# Side-chain changes in a minibinder against a Marinomonas RES domain protein

Target, a RES domain protein from Marinomonas: MKLFRLCRTEFADTAFDGYGARTYGGRWNPKGSSCVYLGESKSVCLLETVVHLHDASALDQFAMLSIEVPDDLILKFPEDALPKSWQAYPAPQELADLGAEWLDSQASLILLVPSVISGDYCALLNPNHPRCKEFTSLAQREAFRIDQRLVQKV

Starting binder, 93 residues: MSIEEKLLKIHDLMMDSGIGEFFGAPNDDGPLERILAKGPSILSKMSILILKNMKGNSESALKYAKNLSEKQKENLEKIKKLLEEVIEEAEKQ

Co-folded model of the target and the binder:
Amino acid sequence: MKLFRLCRTEFADTAFDGYGARTYGGRWNPKGSSCVYLGESKSVCLLETVVHLHDASALDQFAMLSIEVPDDLILKFPEDALPKSWQAYPAPQELADLGAEWLDSQASLILLVPSVISGDYCALLNPNHPRCKEFTSLAQREAFRIDQRLVQKV
Amino acid sequence: MSIEEKLLKIHDLMMDSGIGEFFGAPNDDGPLERILAKGPSILSKMSILILKNMKGNSESALKYAKNLSEKQKENLEKIKKLLEEVIEEAEKQ
Repeated sequence: MKLFRLCRTEFADTAFDGYGARTYGGRWNPKGSSCVYLGESKSVCLLETVVHLHDASALDQFAMLSIEVPDDLILKFPEDALPKSWQAYPAPQELADLGAEWLDSQASLILLVPSVISGDYCALLNPNHPRCKEFTSLAQREAFRIDQRLVQKV
Repeated sequence: MSIEEKLLKIHDLMMDSGIGEFFGAPNDDGPLERILAKGPSILSKMSILILKNMKGNSESALKYAKNLSEKQKENLEKIKKLLEEVIEEAEKQ
């Protein structure tokens, strides 16, 4: 499966270390747990990034990276097993607890979870999984183009 | 047998025949050991997903793995059956 990460170009060399999510927490990880947020498509990555930008023109400073992960290292969390409030803002604590449980389990490199923003899937990567560096060391720089309507909207 | 007793039996079968590699942790610190360490009262939805993945791994090993010993095949079949029972029981909760 090909998975994508949009990150600031200056941090491309550490794009998969999970430092930002460990420091600030995320929807699916508590503070103190290293986790990396990927998208199943370039479009998912763009939507997830743009909703947090003050000015979408900042996307000029971003790089799109991709990795290829075999299906036997991927778990998909079924949407019908999520708490009914899973789309809420702020995120229910149960989502971060679920992510922490998965991270601690070492059961897979990737956990697929629904995106509250796009309705497509995001992917969580466990940077502490024993096989993480095997795939992240092969990361590719992807070409991507920002539609001017995204820049004009913010 | 309780869910915990079945999980402990699965662990023993994995250790008995060196088949832990099919379940993501060939040595001593895999997903099953981590589920057992949490205690056995009610399996979480994440634990059920992990156990379903382990069942799929046992099925794939029986179907595709090369050079399995008769002991390894026997233990994989027992593990698969015990996982089916645990998952069915946990989903009734």

The site pairs a hydrophobic patch (target Leu75, Phe77, Leu98 and Trp102) with acidic Glu101 and a loop carrying Ala107. The binder's fourth helix covers the patch, while its Lys38, Ser44 and Ser47 make polar contacts with Glu101. All structures and binding outcomes here are computed, not measured.

## R34H

Would the binder be predicted to bind better or worse after R34H?

Result: Neither, it should be similar. In the binder's third helix, Arg34 hydrogen-bonds to the backbone of target Asp104. Histidine loses that bond but rests against Asp104 and Ser105, so the bond seems dispensable. The starting design stays.

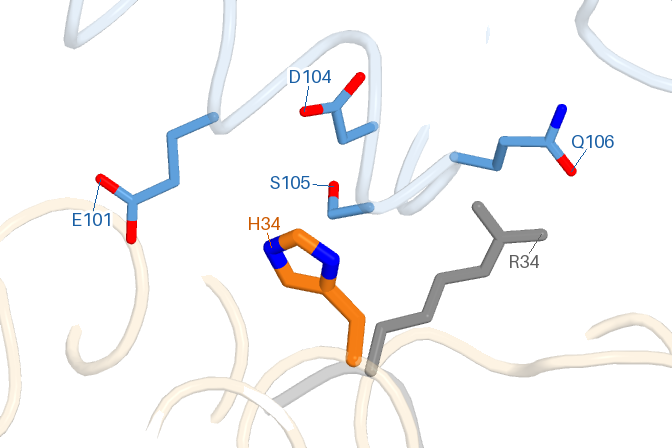
R34H, with the old side chain gray, the new one orange, and target Glu101, Asp104, Ser105 and Gln106 blue. Each close-up shows one of several predicted models, with close polar atoms joined by dashes; the text goes by what most predictions agree on, which may be fewer bonds.

## M46V

Does M46V help or harm predicted binding?

Result: Neither, really. Binder Met46 reaches into the hydrophobic patch. The shorter valine gives up target Phe77 and Leu111 but retains Leu98, Glu101 and Trp102, apparently enough here. Met46 stays.

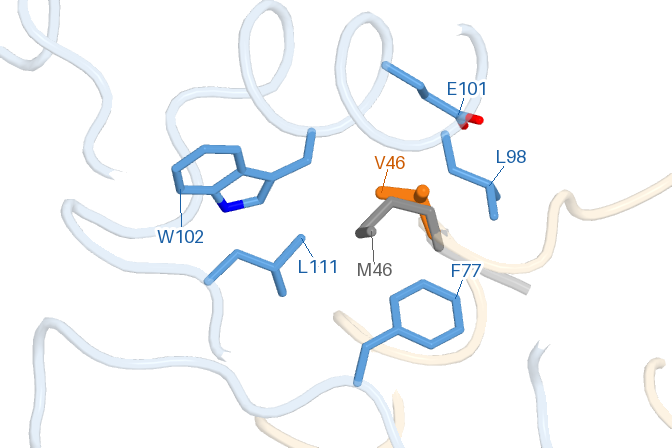
M46V beside target Phe77, Leu98, Trp102 and Leu111.

## P31A, R34D and K45R

Do P31A, R34D and K45R together cost any predicted binding?

Result: Yes, binding is lost. Binder Ala31 and Asp34 only graze the target's Ser105 to Ala107 stretch, and the bond to Asp104 disappears. Binder Arg45 keeps lysine's bond to the target's Ala81 backbone. Looser third-helix contact may be responsible, but no change is isolated, and none is kept.

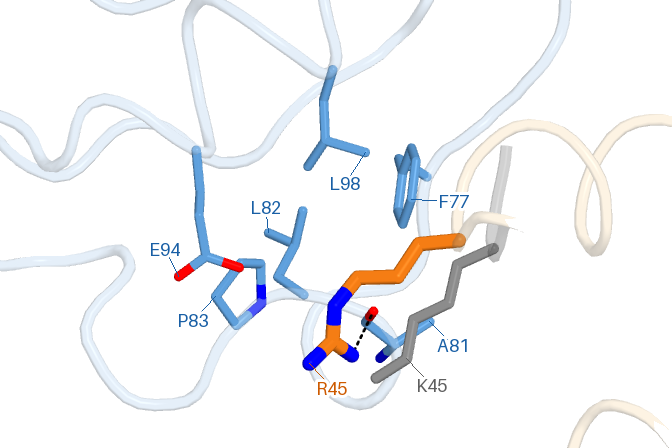
K45R near target Ala81, Leu82 and Pro83.

## G30D, K38G and I50T

Would modelled binding be better or worse after G30D, K38G and I50T?

Result: Far worse, apparently. No reliable bound arrangement emerges. Binder Lys38 had paired with target Glu101, Ile50 had rested on Ala107, and loop residue Gly30 had skimmed Ser105. Losing both a salt bridge and hydrophobic bulk could explain this, though the effects cannot be separated. All three are dropped.

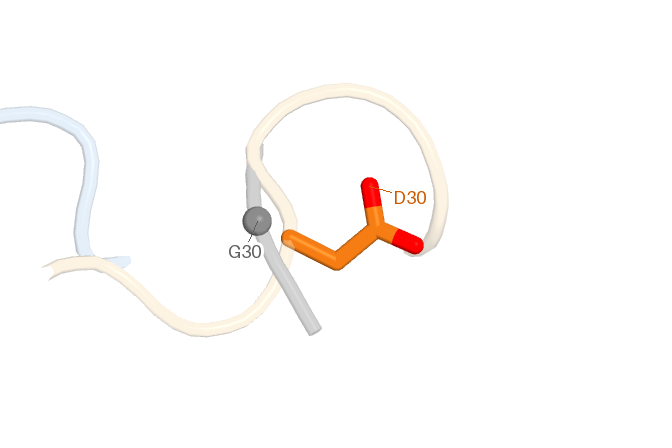
G30D, with the variant laid onto the earlier design's pose and no target residue close enough to draw.

## L49I

Is L49I expected to help or harm binding?

Result: It helps. Binder Leu49 touches target Leu75 and Phe77; isoleucine keeps both and adds Pro78 and Ala81. Branching nearer the backbone may fit this nonpolar surface better. Binder Lys45 also gains a salt bridge with target Glu94 and contact with Leu98. This becomes the best design so far.

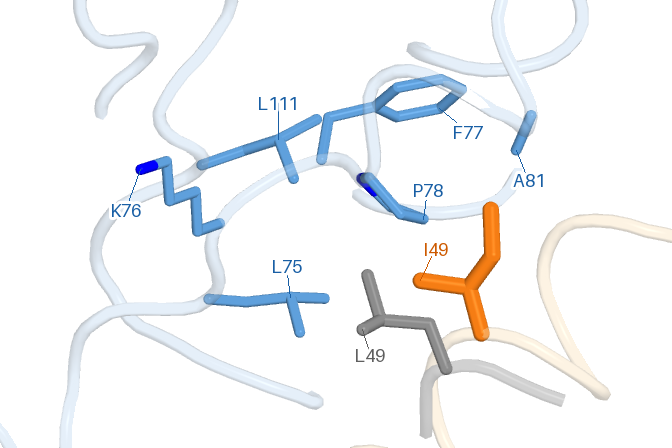
L49I beside target Leu75, Phe77, Pro78 and Ala81.

## S44H

Does S44H cost anything in predicted binding?

Result: Yes, a great deal. Binder loop residue Ser44 hydrogen-bonds to target Glu101, which histidine hardly contacts. The binder also loses Lys38's salt bridge to Glu101 and Ile49's contact with Leu75, although its Met46 backbone gains a bond to Glu101. A ring probably fits poorly where the small hydroxyl sat. Ser44 stays.

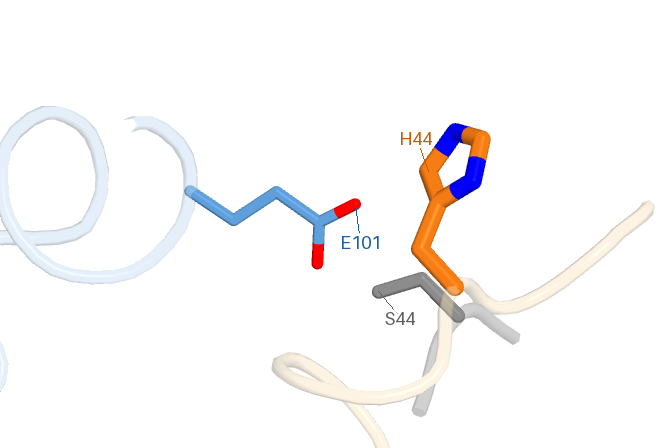
S44H beside target Glu101.

## N53G

Would N53G make computed binding better or worse?

Result: Neither, it should be similar. Binder Asn53, on the fourth helix, leans on target Leu75. Glycine nearly abandons that contact, while binder Asn57 picks up target Asp72. Asparagine seems to contribute little at 53. The variant is set aside.

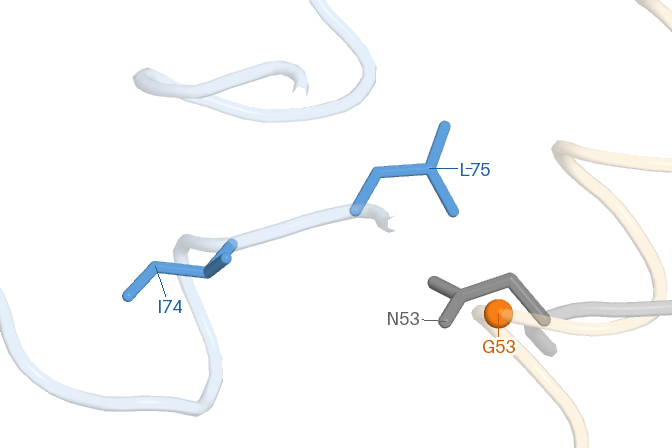
N53G near target Ile74 and Leu75.

## N53F

Does N53F help or harm modelled binding?

Result: It helps. Where asparagine touches only target Leu75, phenylalanine spans Asp72 through Leu75 and reaches Ser108, plausibly burying more surface under its ring. Binder Asn57 gains a bond to the Asp72 backbone, while binder Lys45 leaves target Leu98. N53F joins L49I in the best design so far.

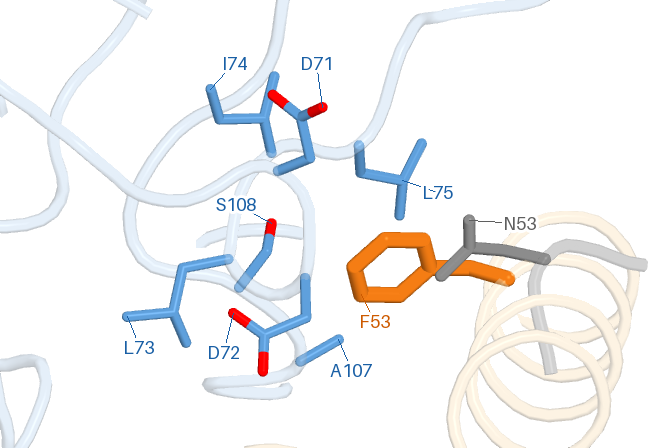
N53F beside target Asp72, Leu73, Ile74, Leu75 and Ser108.

## N57F

Is there a predicted binding cost to N57F?

Result: Yes, a large one. Binder Phe57 still touches target Asp72 but cannot hydrogen-bond to its backbone, and binder Phe53 loses Asp72 and Leu73. Binder Lys45 regains target Leu98. A nonpolar ring may be ill suited beside this acidic loop residue. Asn57 stays.

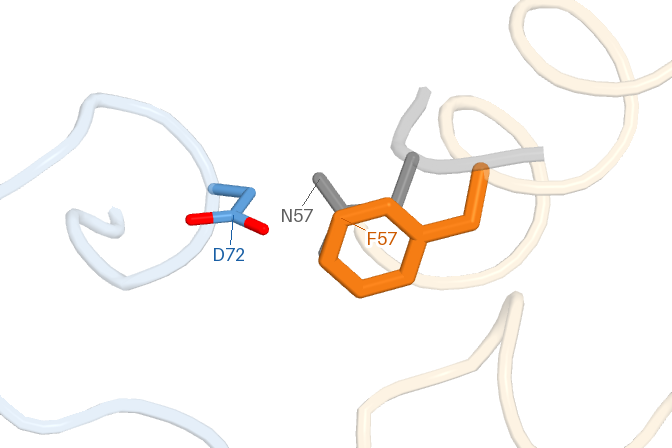
N57F beside target Asp72.

## I49K

Would the binder be expected to bind better or worse after I49K?

Result: Far worse, apparently. Lysine keeps target Leu75 and Pro78 but loses Phe77. Despite new packing nearby, binder Lys45 also loses its bonds to target Ala81 and Glu94. Placing a charge on the hydrophobic patch is probably costly. Ile49 stays.

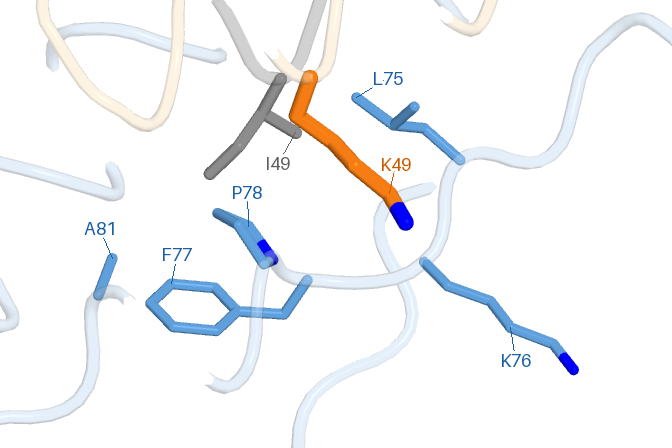
I49K near target Leu75, Phe77 and Pro78.

## S44Y

Does S44Y help or harm computed binding?

Result: It harms. Like histidine, tyrosine forfeits the hydrogen bond to target Glu101, and binder Lys38's salt bridge goes too. Tyrosine also has a hydroxyl, which suggests that serine's small size matters. Ser44 stays.

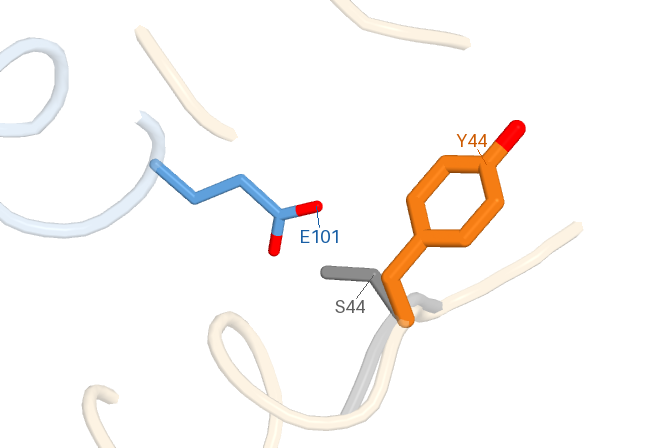
S44Y beside target Glu101.

## I50S

Does I50S cost any modelled binding?

Result: Yes, much is lost. Binder Ile50 lies against target Ala107. Serine instead hydrogen-bonds to Glu101, and the binder sits differently on the target. The hydrophobic contact may hold the helix in place in a way the new bond cannot. Ile50 stays.

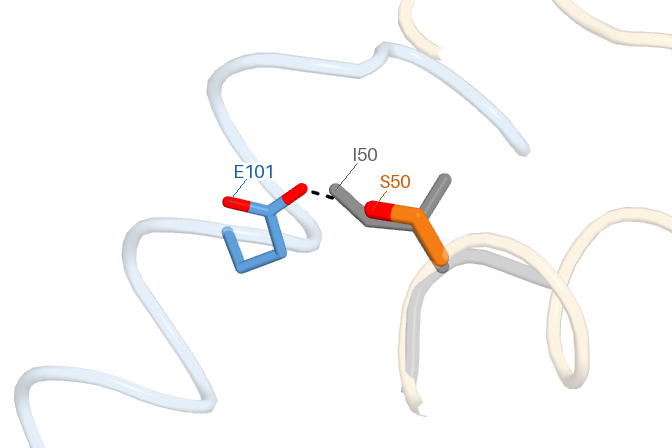
I50S near target Glu101, with the old binder laid onto the new pose.

## G24S

Would predicted binding be better or worse after G24S?

Result: Neither, it should be similar. Binder Gly24, in a loop, only brushes the target. Serine hydrogen-bonds to target His129 and the backbones of Gln106 and Ala107. These bonds may merely replace bonds to water. Gly24 stays.

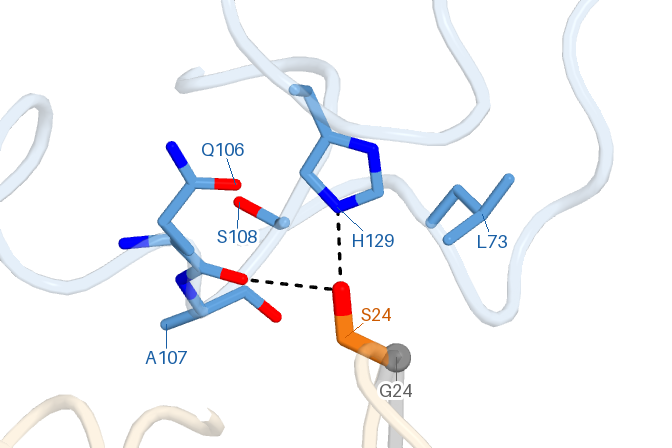
G24S near target Gln106, Ala107 and His129.

## N57Q

Is N57Q predicted to help or harm binding?

Result: Neither, really. The longer amide preserves the bond to the target's Asp72 backbone. Binder Phe53 loses target Asp72 and Leu73, so those contacts appear optional. The change is not kept here.

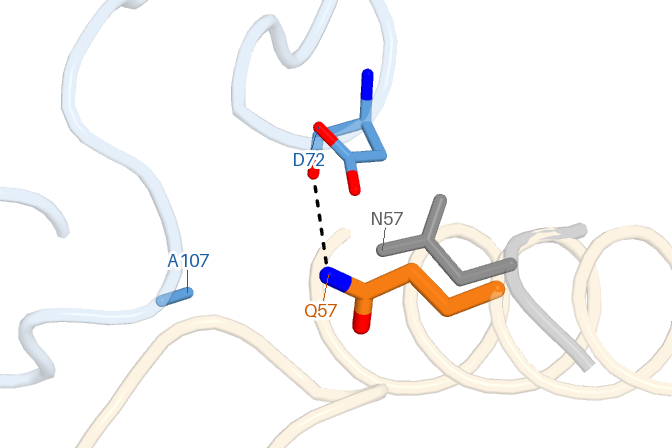
N57Q near target Asp72 and Ala107.

## N57R

Does N57R cost anything in computed binding?

Result: No, binding holds. Arginine trades the backbone bond for a salt bridge with target Asp72, perhaps an even exchange. Binder Phe53 again loses target Asp72 and Leu73. Asn57 stays.

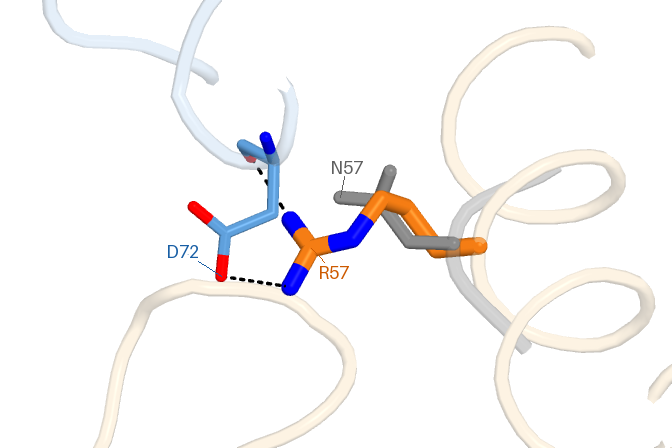
N57R beside target Asp72.

## M46V with Ile49 and Phe53 present

Would M46V make predicted binding better or worse in the best design so far?

Result: Worse, apparently. Valine keeps target Leu98 and Glu101 but now loses Trp102 as well as Phe77. Leaving both aromatic residues may explain why a change tolerated earlier has a cost here. Met46 stays.

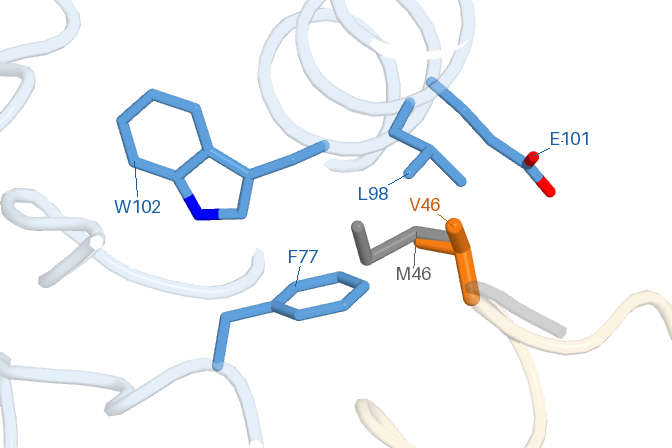
M46V beside target Phe77, Leu98, Glu101 and Trp102.

## I19V, P26K and N57Q

Do I19V, P26K and N57Q together help or harm modelled binding?

Result: They help. Binder positions 19 (second helix) and 26 (loop) have no lasting target contact before or after, and Gln57 only skims target Asp72 and Ala107. Binder Arg34 gains a hydrogen bond to target Gln106 and Lys45 regains Leu98, while Phe53 loses Asp72 and Leu73. The contacts do not clearly explain the gain or single out one change. All three are carried forward.

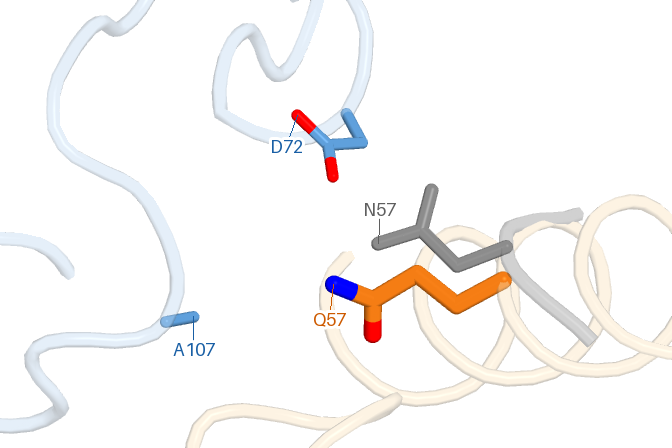
N57Q beside target Asp72 and Ala107.

## K45E, F53E and S58V

Do K45E, F53E and S58V cost any predicted binding?

Result: Yes, a lot. Binder Glu45 loses the bonds to target Glu94 and Ala81 and the contact with Leu98. Binder Glu53 retains only target Leu75, and Arg34 loses its bond to Gln106. Binder position 58 makes no steady contact either way. Added negative charge probably suits this acidic site poorly, though no change is isolated. None is kept.

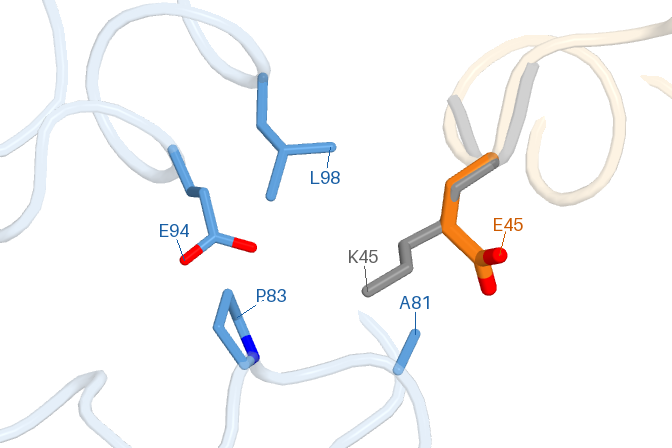
K45E near target Ala81, Pro83, Glu94 and Leu98.

## What this target wants

The best design overall carries I19V, P26K, L49I, N53F and N57Q. It is predicted to bind far better than the start, with a confidently modelled interface.

Final binder: MSIEEKLLKIHDLMMDSGVGEFFGAKNDDGPLERILAKGPSILSKMSIIILKFMKGQSESALKYAKNLSEKQKENLEKIKKLLEEVIEEAEKQ

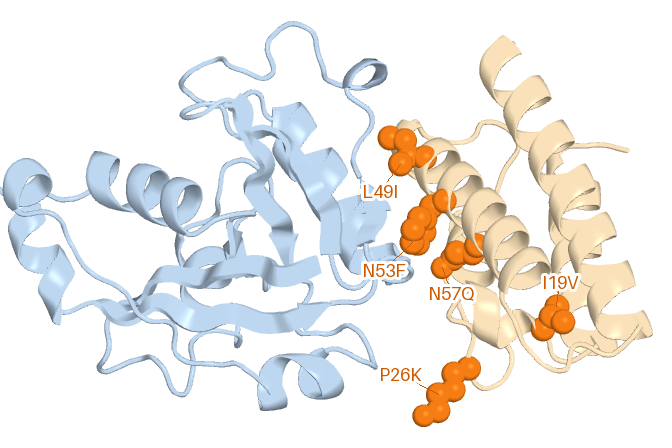
The whole final complex, with the target pale blue, the binder pale orange and side chains that differ from the start as orange spheres.

The predictions favor a hydrophobic face on the binder's fourth helix: long Met46 against target Phe77, Leu98 and Trp102; branched Ile49 against Leu75, Phe77 and Pro78; Ile50 against Ala107; and aromatic Phe53 against Ile74, Leu75 and Ser108.

Around that face, they favor small Ser44 and a polar residue at binder position 57. Binder Lys38 and Lys45 pair with target Glu101 and Glu94 and appear worth keeping, although neither is changed alone.

They disfavor rings at binder position 44, phenylalanine at 57, lysine at 49, a small polar residue at 50 and, once Ile49 and Phe53 are present, valine at 46. Acidic residues at 45 and 53 look unfavorable too, on less direct evidence. Extra hydrogen bonds at the edge, as from binder Ser24, need not improve predicted binding.